# Substitutions in an antibody Fv against an Actinomycetes heme-binding protein

The target was a heme-binding protein from Actinomycetes, possibly a single domain of it: MSAAVRYSGRWSASAYERHRDRLLAAVEAAGLHPVGQPRWLRFDPPFTPWFLRHNEVVVDVAEPTQP

The starting Fv, with heavy (H:) and light (L:) chains each numbered sequentially: VH: QVQLVQSGAEVKKPGSSVKVSCKASGGTFSKDLVSWVRQAPGQGLEWMGWIIAILGTTNYAQKFQGRVIITADESSNTAYMELNSLKSEDTAVYYCAKALREYDPEDGGYDPAGLDIWGQGTMVTVSS VL: DIVLTQTPLSLPVSLGDQASISCRSSQSLLDDDGDTELHWYLQKPGQSPKLLIYKVSNRASGVPDRFSGSGSGTDFTLKISRVEAEDLGVYFCSQISRYGFSTFGAGTKLELK

Folding the sequences together gives this model.
């Protein structure tokens, strides 16, 4: 099971980090636990203008282990 | 350096359509953002829309949505702007222009910047 | 739509004067990456527009260093340190939004007194 956020924009490290953090906060708010590292998916060739780009941050998730 | 050469002046009647061509020479534009901008006599610049030919992607200003069709023919290295249902207020010089593509080493991509190459303009006059 | 308001609409000068042109945006032009797609053009009489400044402060190729751009957020300025005859014409600011929609300011005519 995976959670993802899709965004448009430049491939800057700061943009990735903002959307990664948004994703991880949403995962926690949903009562889920991230499994492994988030992945950064960039679907477009380098000549695609930043406002047309399809980017995603994806992380695998599980329910927390209960006592 | 790329040059953009546009088709000649046109005189049109209200209710008709016009199709202006923009041919690139000295290079290609297929990966570039090519914009269409018009200027009524004595007035400022008005953005109409853009195309990126290789992506087949267009975007139109809301004012022109439903009346403007921007296309490209990659084999002839030519972009086109068609404006339908012409009115007297559509009398203007119509420009094509391509955006500068600036490499960003942090990004690894090419971002459009300002419109650095402009065609010579095409006068379209709409009168009875 | 993002509205760009230029002031003044007409700027009479003498050659050698410093000139300053304002462009104010109806919304912040600072994007999520800290960039701003605010550009300046000069249109001389009978000619197509020519790019002067892109992304607020970068001079286009062949543009003399007497032209400088500055600003952030909603307020932007083009300055000419010493006006020359070849600088006369109409100056436009423009922007392209994060959704790919573009607008122009109404223009500022730089003309001799």
């Amino acid at each position: 099971m995976s959670a993802a956020v899709r965004y448009s924009g430049r491939w800057s490290a700061s943009a990735y980090e903002r959307h990664r953090d948004r994703l991880l906060a949403a995962v926690e708010a949903a009562g889920l636990h991230p499994v492994g590292q988030p992945r950064w998916l960039r679907f477009d060739p380098p000549f695609t203008p930043w406002f047309l780009r399809h980017n995603e941050v994806v992380v695998d998730v599980a329910e927390p282990t209960q006592p | 350096q790329v040059q953009l050469v546009q088709s000649g002046a046109e005189v049109k009647k209200p209710g008709s359509s016009v199709k202006v061509s923009c041919k690139a020479s000295g290079g290609t534009f297929s990966k570039d953002l090519v914009s269409w901008v018009r200027q009524a006599p004595g007035q400022g610049l008005e953005w109409m829309g853009w195309i990126i030919a290789i992506l087949g992607t267009t975007n139109y200003a809301q004012k022109f949505q439903g009346r403007v069709i921007i296309t490209a023919d990659e084999s002839s290295n030519t972009a086109y702007m068609e404006l339908n249902s012409l009115k007297s207020e559509d009398t203007a010089v119509y420009y094509c222009a391509k955006a500068l593509r600036e490499y960003d080493p942090e990004d690894g991509g090419y971002d459009p910047a300002g419109l650095d190459i402009w065609g010579q303009g095409t006068m379209v006059t709409v009168s009875s | 739509d993002i509205v760009l308001t230029q002031t003044p609409l007409s700027l009479p000068v003498s050659l050698g004067d410093q000139a300053s042109i304002s462009c104010r945006s109806s919304q912040s032009l600072l994007d999520d990456d800290g960039d701003t797609e605010l550009h300046w053009y000069l249109q001389k009489p009978g000619q197509s527009p020519k790019l002067l400044i892109y992304k607020v402060s970068n001079r286009a190729s062949g543009v003399p260093d007497r032209f400088s751009g500055s600003g952030s957020g909603t307020d932007f300025t083009l300055k000419i340190s010493r006006v020359e005859a070849e600088d006369l014409g109409v100056y436009f600011c423009s922007q392209i939004s994060r959704y790919g929609f573009s607008t122009f300011g109404a223009g500022t005519k730089l003309e001799l007194k």

All structures and binding effects here are computed predictions, not measurements.

Design 1. Combining H:E106P in CDR-H3 with L:D32E in CDR-L1 left computed binding about where it started. The proline removed a charge and restricted the backbone, while the glutamate lengthened an acidic side chain by one methylene. The Fv could not be placed reliably on the target with or without them, so there were no contacts to interpret, and neither was kept.

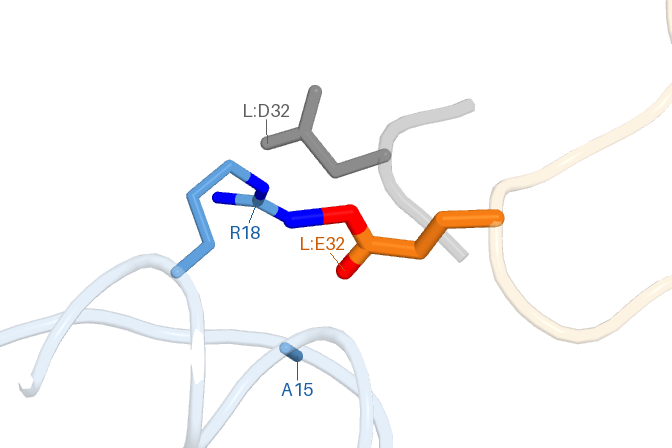
L:D32E is shown with target Ala15 and Arg18, the old side chain in gray, the new one in orange and the target residues in blue. In every panel, a dashed line is a polar contact in that particular model; the text follows the consensus of the predictions, so the two can differ.

Design 2. The single substitution H:D111N in CDR-H3 was predicted to improve binding. The Fv now took up a defined position, in which H:Asn111 lay against target Trp50 and hydrogen-bonded both to its backbone and to target Arg53. Asparagine is nearly the same shape as aspartate, but its amide can donate hydrogen bonds as well as accept them, and it is cheaper to bury than a carboxylate. That probably suited a site offering both a peptide backbone and an arginine. This became the best design so far.

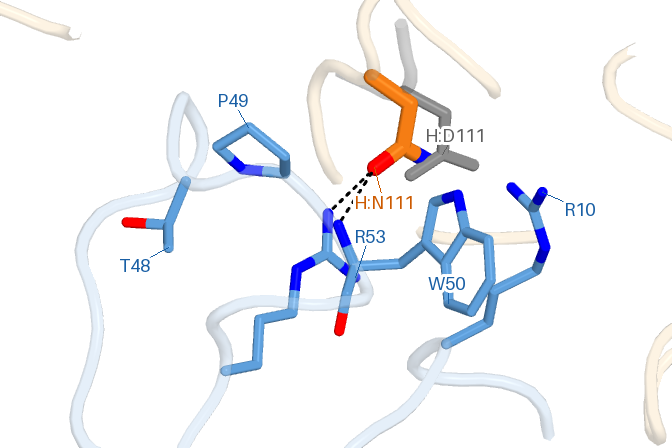
H:D111N is shown with target Arg10, Thr48, Pro49, Trp50 and Arg53.

Design 3. With L:I96L and L:S97N added in CDR-L3, the modelled interface improved. Locally there was little to explain it: L:Leu96 rested on target Phe51 as the isoleucine had, and L:Asn97 grazed Phe51 where the serine had grazed both it and target Trp50. More happened around target Arg10, whose salt bridge passed from L:Asp31 to H:Asp104 and whose packing shifted from L:Asp33 and L:Asp35 to H:Asp107. The benefit may have come from a small reseating of the loops, and neither substitution could be credited alone. Both were carried forward.

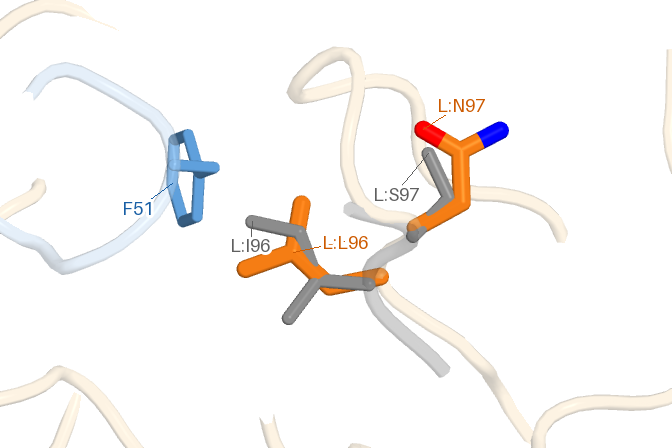
L:I96L and L:S97N are shown with target Phe51.

Design 4. L:D32A and L:D35Y in CDR-L1 came with L:R98F in CDR-L3, and computed binding went up. L:Ala32 kept a main-chain hydrogen bond to target Arg18, though it lost the aspartate's packing there. L:Tyr35 lay against target Arg10, which L:Asp35 had only brushed. L:Phe98 gave up the arginine's hydrogen bond to the backbone of target Ser8, but packed against target Gly9 and Trp50 and bonded to Trp50 through its own main chain. Elsewhere, H:Pro112 gained contact with Trp50, and the Arg10 salt bridge returned from H:Asp104 to L:Asp31. Aromatic rings plausibly suited the flat faces of the arginine and tryptophan, although the substitutions were not tested separately. All three went into the new best design so far.

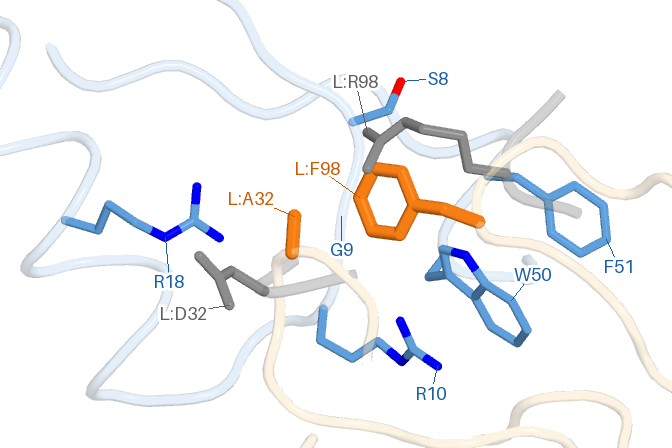
L:R98F and L:D32A are shown with target Ser8, Gly9, Arg10, Arg18, Trp50 and Phe51.

Design 5. A design carrying H:K31R in CDR-H1, H:I52T in CDR-H2 and the reversion L:A32D scored about level with the best design so far. H:Arg31 leaned on target Phe47 as the lysine had, and H:Thr52 kept the contact with target Pro49 while also reaching Leu52. L:Asp32 made the same main-chain bond to target Arg18 as alanine. H:Leu33 gained packing with target Phe51 while H:Leu55 lost it with Phe47, so small changes may have cancelled. None of the substitutions was retained.

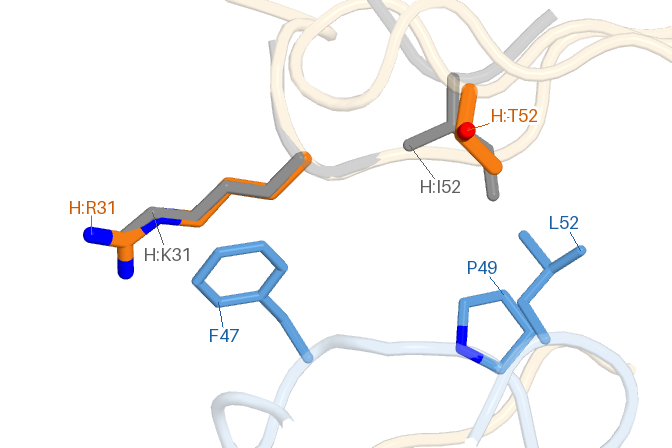
H:I52T and H:K31R are shown with target Phe47, Pro49 and Leu52.

Design 6. H:I52T and L:A32D, this time with H:Lys31 left in place, were predicted to make little difference to binding. The threonine only skimmed target Pro49 and Leu52, and the bond from L:Asp32 to target Arg18 persisted, as one would expect of a backbone interaction. Together with design 5, this suggested some tolerance at all three positions, and that L:D32A had contributed little in design 4. The best design so far was unchanged.

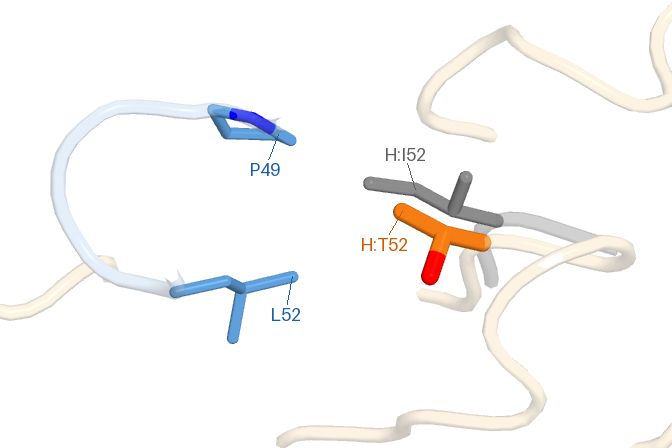
H:I52T is shown with target Pro49 and Leu52.

Design 7. With H:T57N in CDR-H2, H:G109K in CDR-H3 and L:Y99H in CDR-L3, the modelled interface deteriorated sharply. H:Asn57 still met target Leu52, and L:His99 was as marginal at target Phe51 as the tyrosine. H:Lys109 pressed against target Trp11 and Pro46, which the glycine had scarcely reached, but its neighbor H:Tyr110 lost its main-chain hydrogen bond with Pro46 and its packing against Pro46 and Phe47. A side chain in place of the glycine may have displaced this stretch of the loop, though the other substitutions could have contributed. The design was dropped.

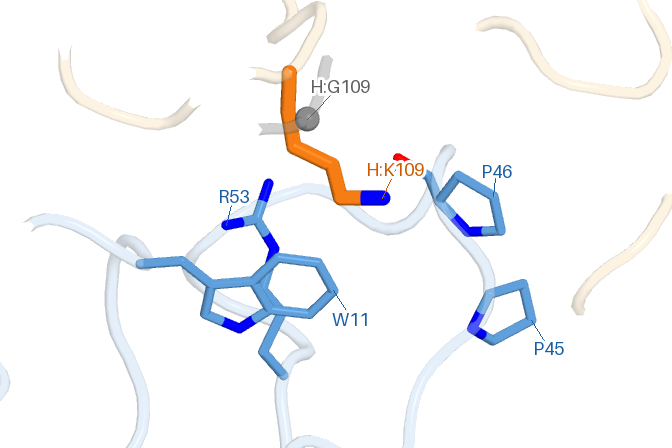
H:G109K is shown with target Trp11, Pro45, Pro46 and Arg53.

Design 8. H:G109Y together with L:G100W scored far below the best design so far. H:Gly109 had sat lightly against target Trp11, Pro46 and Arg53, and L:Gly100 in CDR-L3 against target Phe51. With large aromatics at both sites, the model no longer gave a dependable binding mode. Glycine allows close approach and backbone angles that other residues disfavor, so either crowding or loop distortion could have been responsible, at either position.

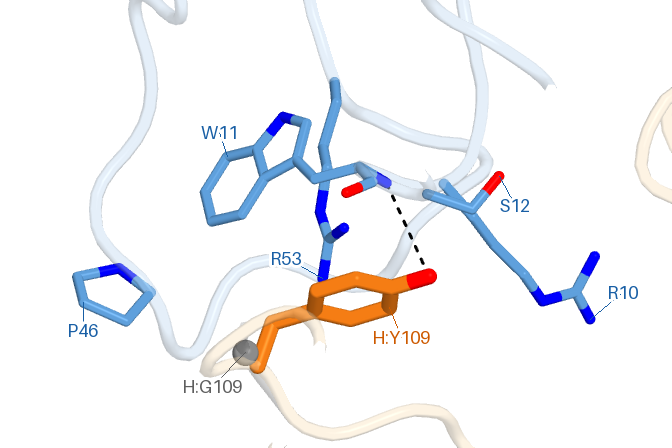
H:G109Y is shown with target Arg10, Trp11, Ser12, Pro46 and Arg53.

Design 9. Two CDR-H3 substitutions, H:E106Y and H:P112F, were predicted to impair binding severely. H:Tyr106 stayed on the fringe of target Trp11 and Ser12, much like the glutamate. H:Pro112 had fitted against target Pro49, Trp50 and Phe51, whereas the larger phenylalanine met only Pro49. H:Asn111 also lost its bond to the Trp50 backbone, and L:Asp33 traded a bond to the backbone of target Arg10 for one to Ser12. The proline's rigid ring may have been both filling the site and holding H:Asn111 in position.

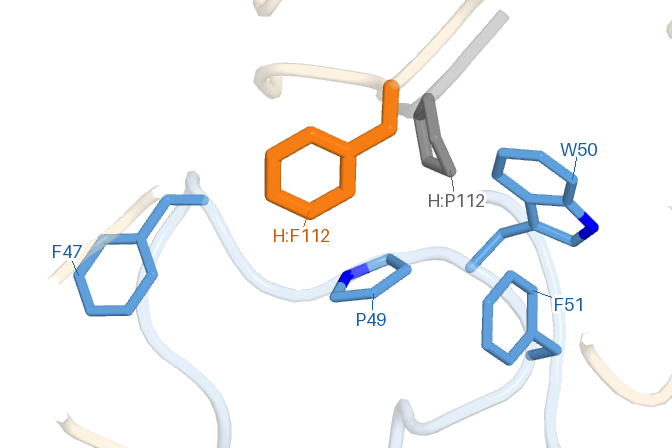
H:P112F is shown with target Phe47, Pro49, Trp50 and Phe51.

Design 10. When H:D107I, L:Y35S and L:N97S were made together, computed binding went down steeply, and no reliable placement remained. H:Asp107 had formed a salt bridge with target Arg53, bonded to the backbone of Trp11 and packed against Arg10, and isoleucine could supply neither polar interaction. The serines removed the L:Tyr35 ring from Arg10 and shortened L:Asn97, which had only slight contact with target Trp50. Losing the carboxylate seemed the likeliest cause, but it was not isolated.

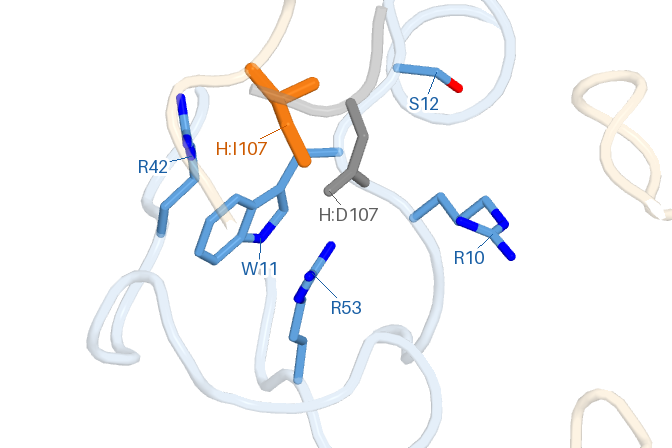
H:D107I is shown with target Arg10, Trp11, Ser12, Arg42 and Arg53.

Design 11. The pair H:P112V and L:Y35D scored far below the best design so far. L:Asp35 stayed against target Arg10 and even added a salt bridge to it. The valine kept the proline's contacts with target Pro49 and Trp50 but not Phe51, and the hydrogen bonds to Trp50 from H:Asn111 and L:Phe98 both disappeared. A new charge pair apparently could not make up for a poorer fit around the tryptophan.

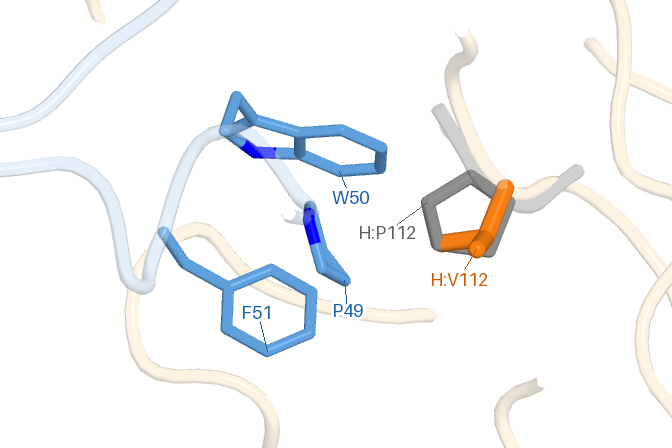
H:P112V is shown with target Pro49, Trp50 and Phe51.

Design 12. H:E106F with L:D33E was predicted to impair binding. H:Phe106 remained peripheral, near target Trp11 and Ser12. In CDR-L1, L:Asp33 had formed salt bridges with both target Arg10 and Arg18 and had bonded to the Arg10 backbone. The longer glutamate reached target Ser12, Ser14 and Ala15 and kept the Arg18 bridge, but retained only packing at Arg10. The main-chain bonds from L:Ala32 to Arg18 and from L:Phe98 to target Trp50 were lost too. The shorter acid seemed to fit between the arginines better, though the phenylalanine could not be excluded as a cause.

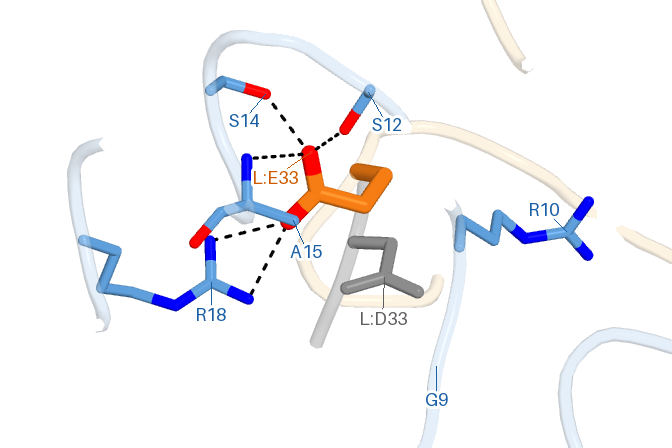
L:D33E is shown with target Gly9, Arg10, Ser12, Ser14, Ala15 and Arg18.

Design 13. With L:Y99K alone, the modelled interface deteriorated. The tyrosine had merely brushed target Phe51, and the lysine found no consistent partner, so direct contacts explained little. Elsewhere, L:Leu96 gained packing with Phe51 as H:Pro112 lost it, and L:Asp33 lost its salt bridge to target Arg10. The tyrosine may have supported the surrounding loops, or a positive charge may have been unwelcome near this arginine-rich surface.

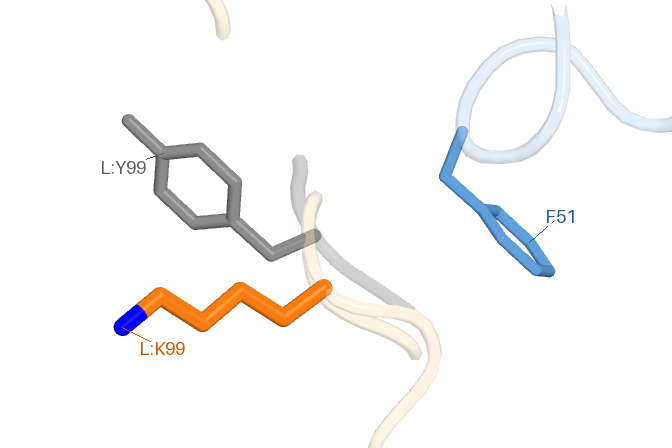
L:Y99K is shown with target Phe51.

Design 14. H:D107E and L:D33E lengthened two acids without altering their charge, and computed binding went down by a wide margin. H:Glu107 preserved the aspartate's interactions, adding a salt bridge to target Arg10 and packing against Trp11. L:Glu33 again exchanged its polar hold on Arg10 for bonds to target Ser12 and Ser14, and the same main-chain bonds were lost as in design 12. That repetition pointed to L:D33E as part of the problem, but the contacts did not explain why this drop was larger.

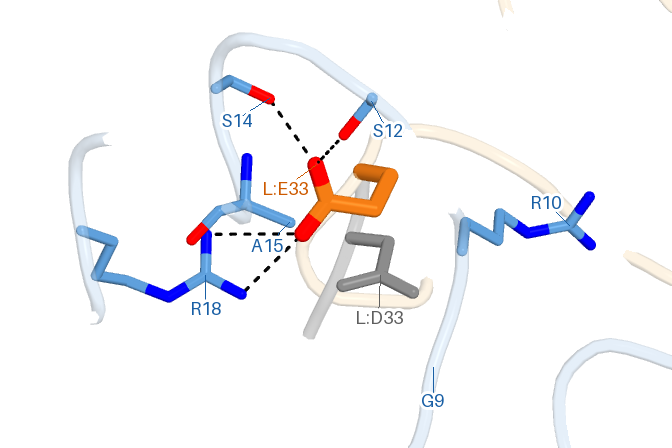
L:D33E is shown with target Gly9, Arg10, Ser12, Ser14, Ala15 and Arg18.

Design 15. Pairing H:T57F with H:P112T was predicted to impair binding greatly. H:Phe57 lay on target Leu52 just as the threonine had. H:Thr112 retained only a glancing contact with target Trp50, H:Asn111 lost its hydrogen bonds to both Trp50 and Arg53, and L:Asp33 lost its bridge to target Arg10. Every replacement of H:Pro112 came with a second substitution, yet each of those designs lacked the bond from H:Asn111 to Trp50, which argued that the proline organized this part of CDR-H3.

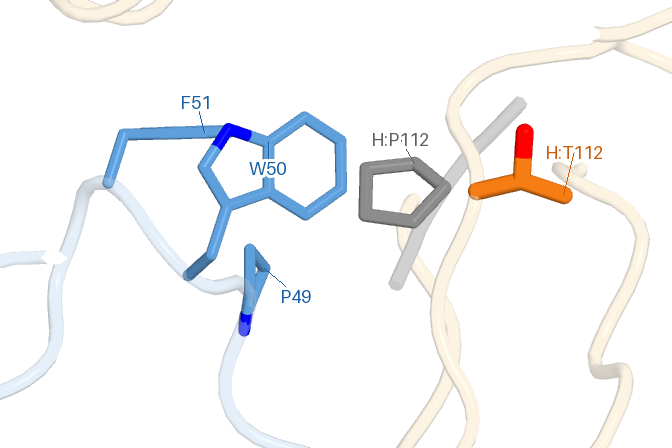
H:P112T is shown with target Pro49, Trp50 and Phe51.

The best design overall was design 4, carrying H:D111N, L:D32A, L:D35Y, L:I96L, L:S97N and L:R98F. It scored far above the starting Fv, and its interface was modelled with moderate confidence.

Its sequence was: VH: QVQLVQSGAEVKKPGSSVKVSCKASGGTFSKDLVSWVRQAPGQGLEWMGWIIAILGTTNYAQKFQGRVIITADESSNTAYMELNSLKSEDTAVYYCAKALREYDPEDGGYNPAGLDIWGQGTMVTVSS VL: DIVLTQTPLSLPVSLGDQASISCRSSQSLLDADGYTELHWYLQKPGQSPKLLIYKVSNRASGVPDRFSGSGSGTDFTLKISRVEAEDLGVYFCSQLNFYGFSTFGAGTKLELK

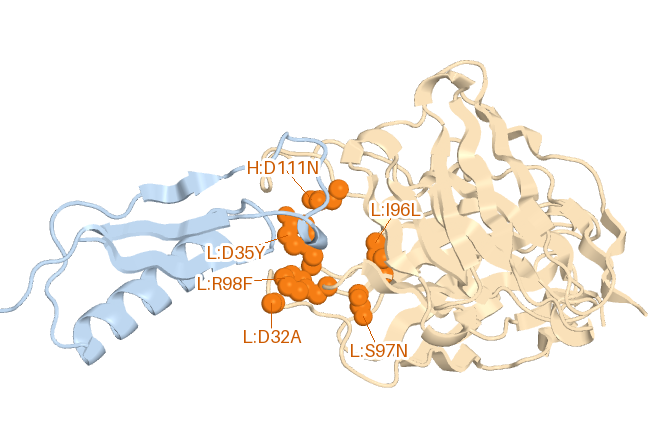
The whole final complex is shown with the target in pale blue, the Fv in pale orange and the side chains that differ from the start as orange spheres.

The predictions favored a binder that covered the target's hydrophobic stretch from Pro46 to Leu52 and met the nearby arginines with short polar side chains. CDR-H3 was central. The clearest preference was for a neutral amide, H:Asn111, bonding to target Trp50 and Arg53, flanked by the aromatic H:Tyr110 on Pro46 and Phe47 and the compact H:Pro112 on Pro49, Trp50 and Phe51. L:Leu96 and L:Phe98 added nonpolar cover for target Trp50, while H:Trp50, H:Ile52, H:Ile54 and H:Leu55 lined target Phe47, Pro49, Phe51 and Leu52. For the charged side of the target, the models favored H:Asp107 at Arg53 and L:Asp33 between Arg10 and Arg18, with L:Asp31, L:Glu37 and the L:Tyr35 ring around Arg10.

Modest changes were tolerated at H:Lys31, H:Ile52 and L:Ala32. The predictions went against lysine in place of L:Tyr99 and, on the evidence of combined substitutions, against replacing H:Pro112, adding bulk at H:Gly109 or L:Gly100, making H:Asp107 nonpolar, or lengthening it and L:Asp33. New contacts did not rescue computed binding in any design that lost hydrogen bonds to target Pro46 or Trp50.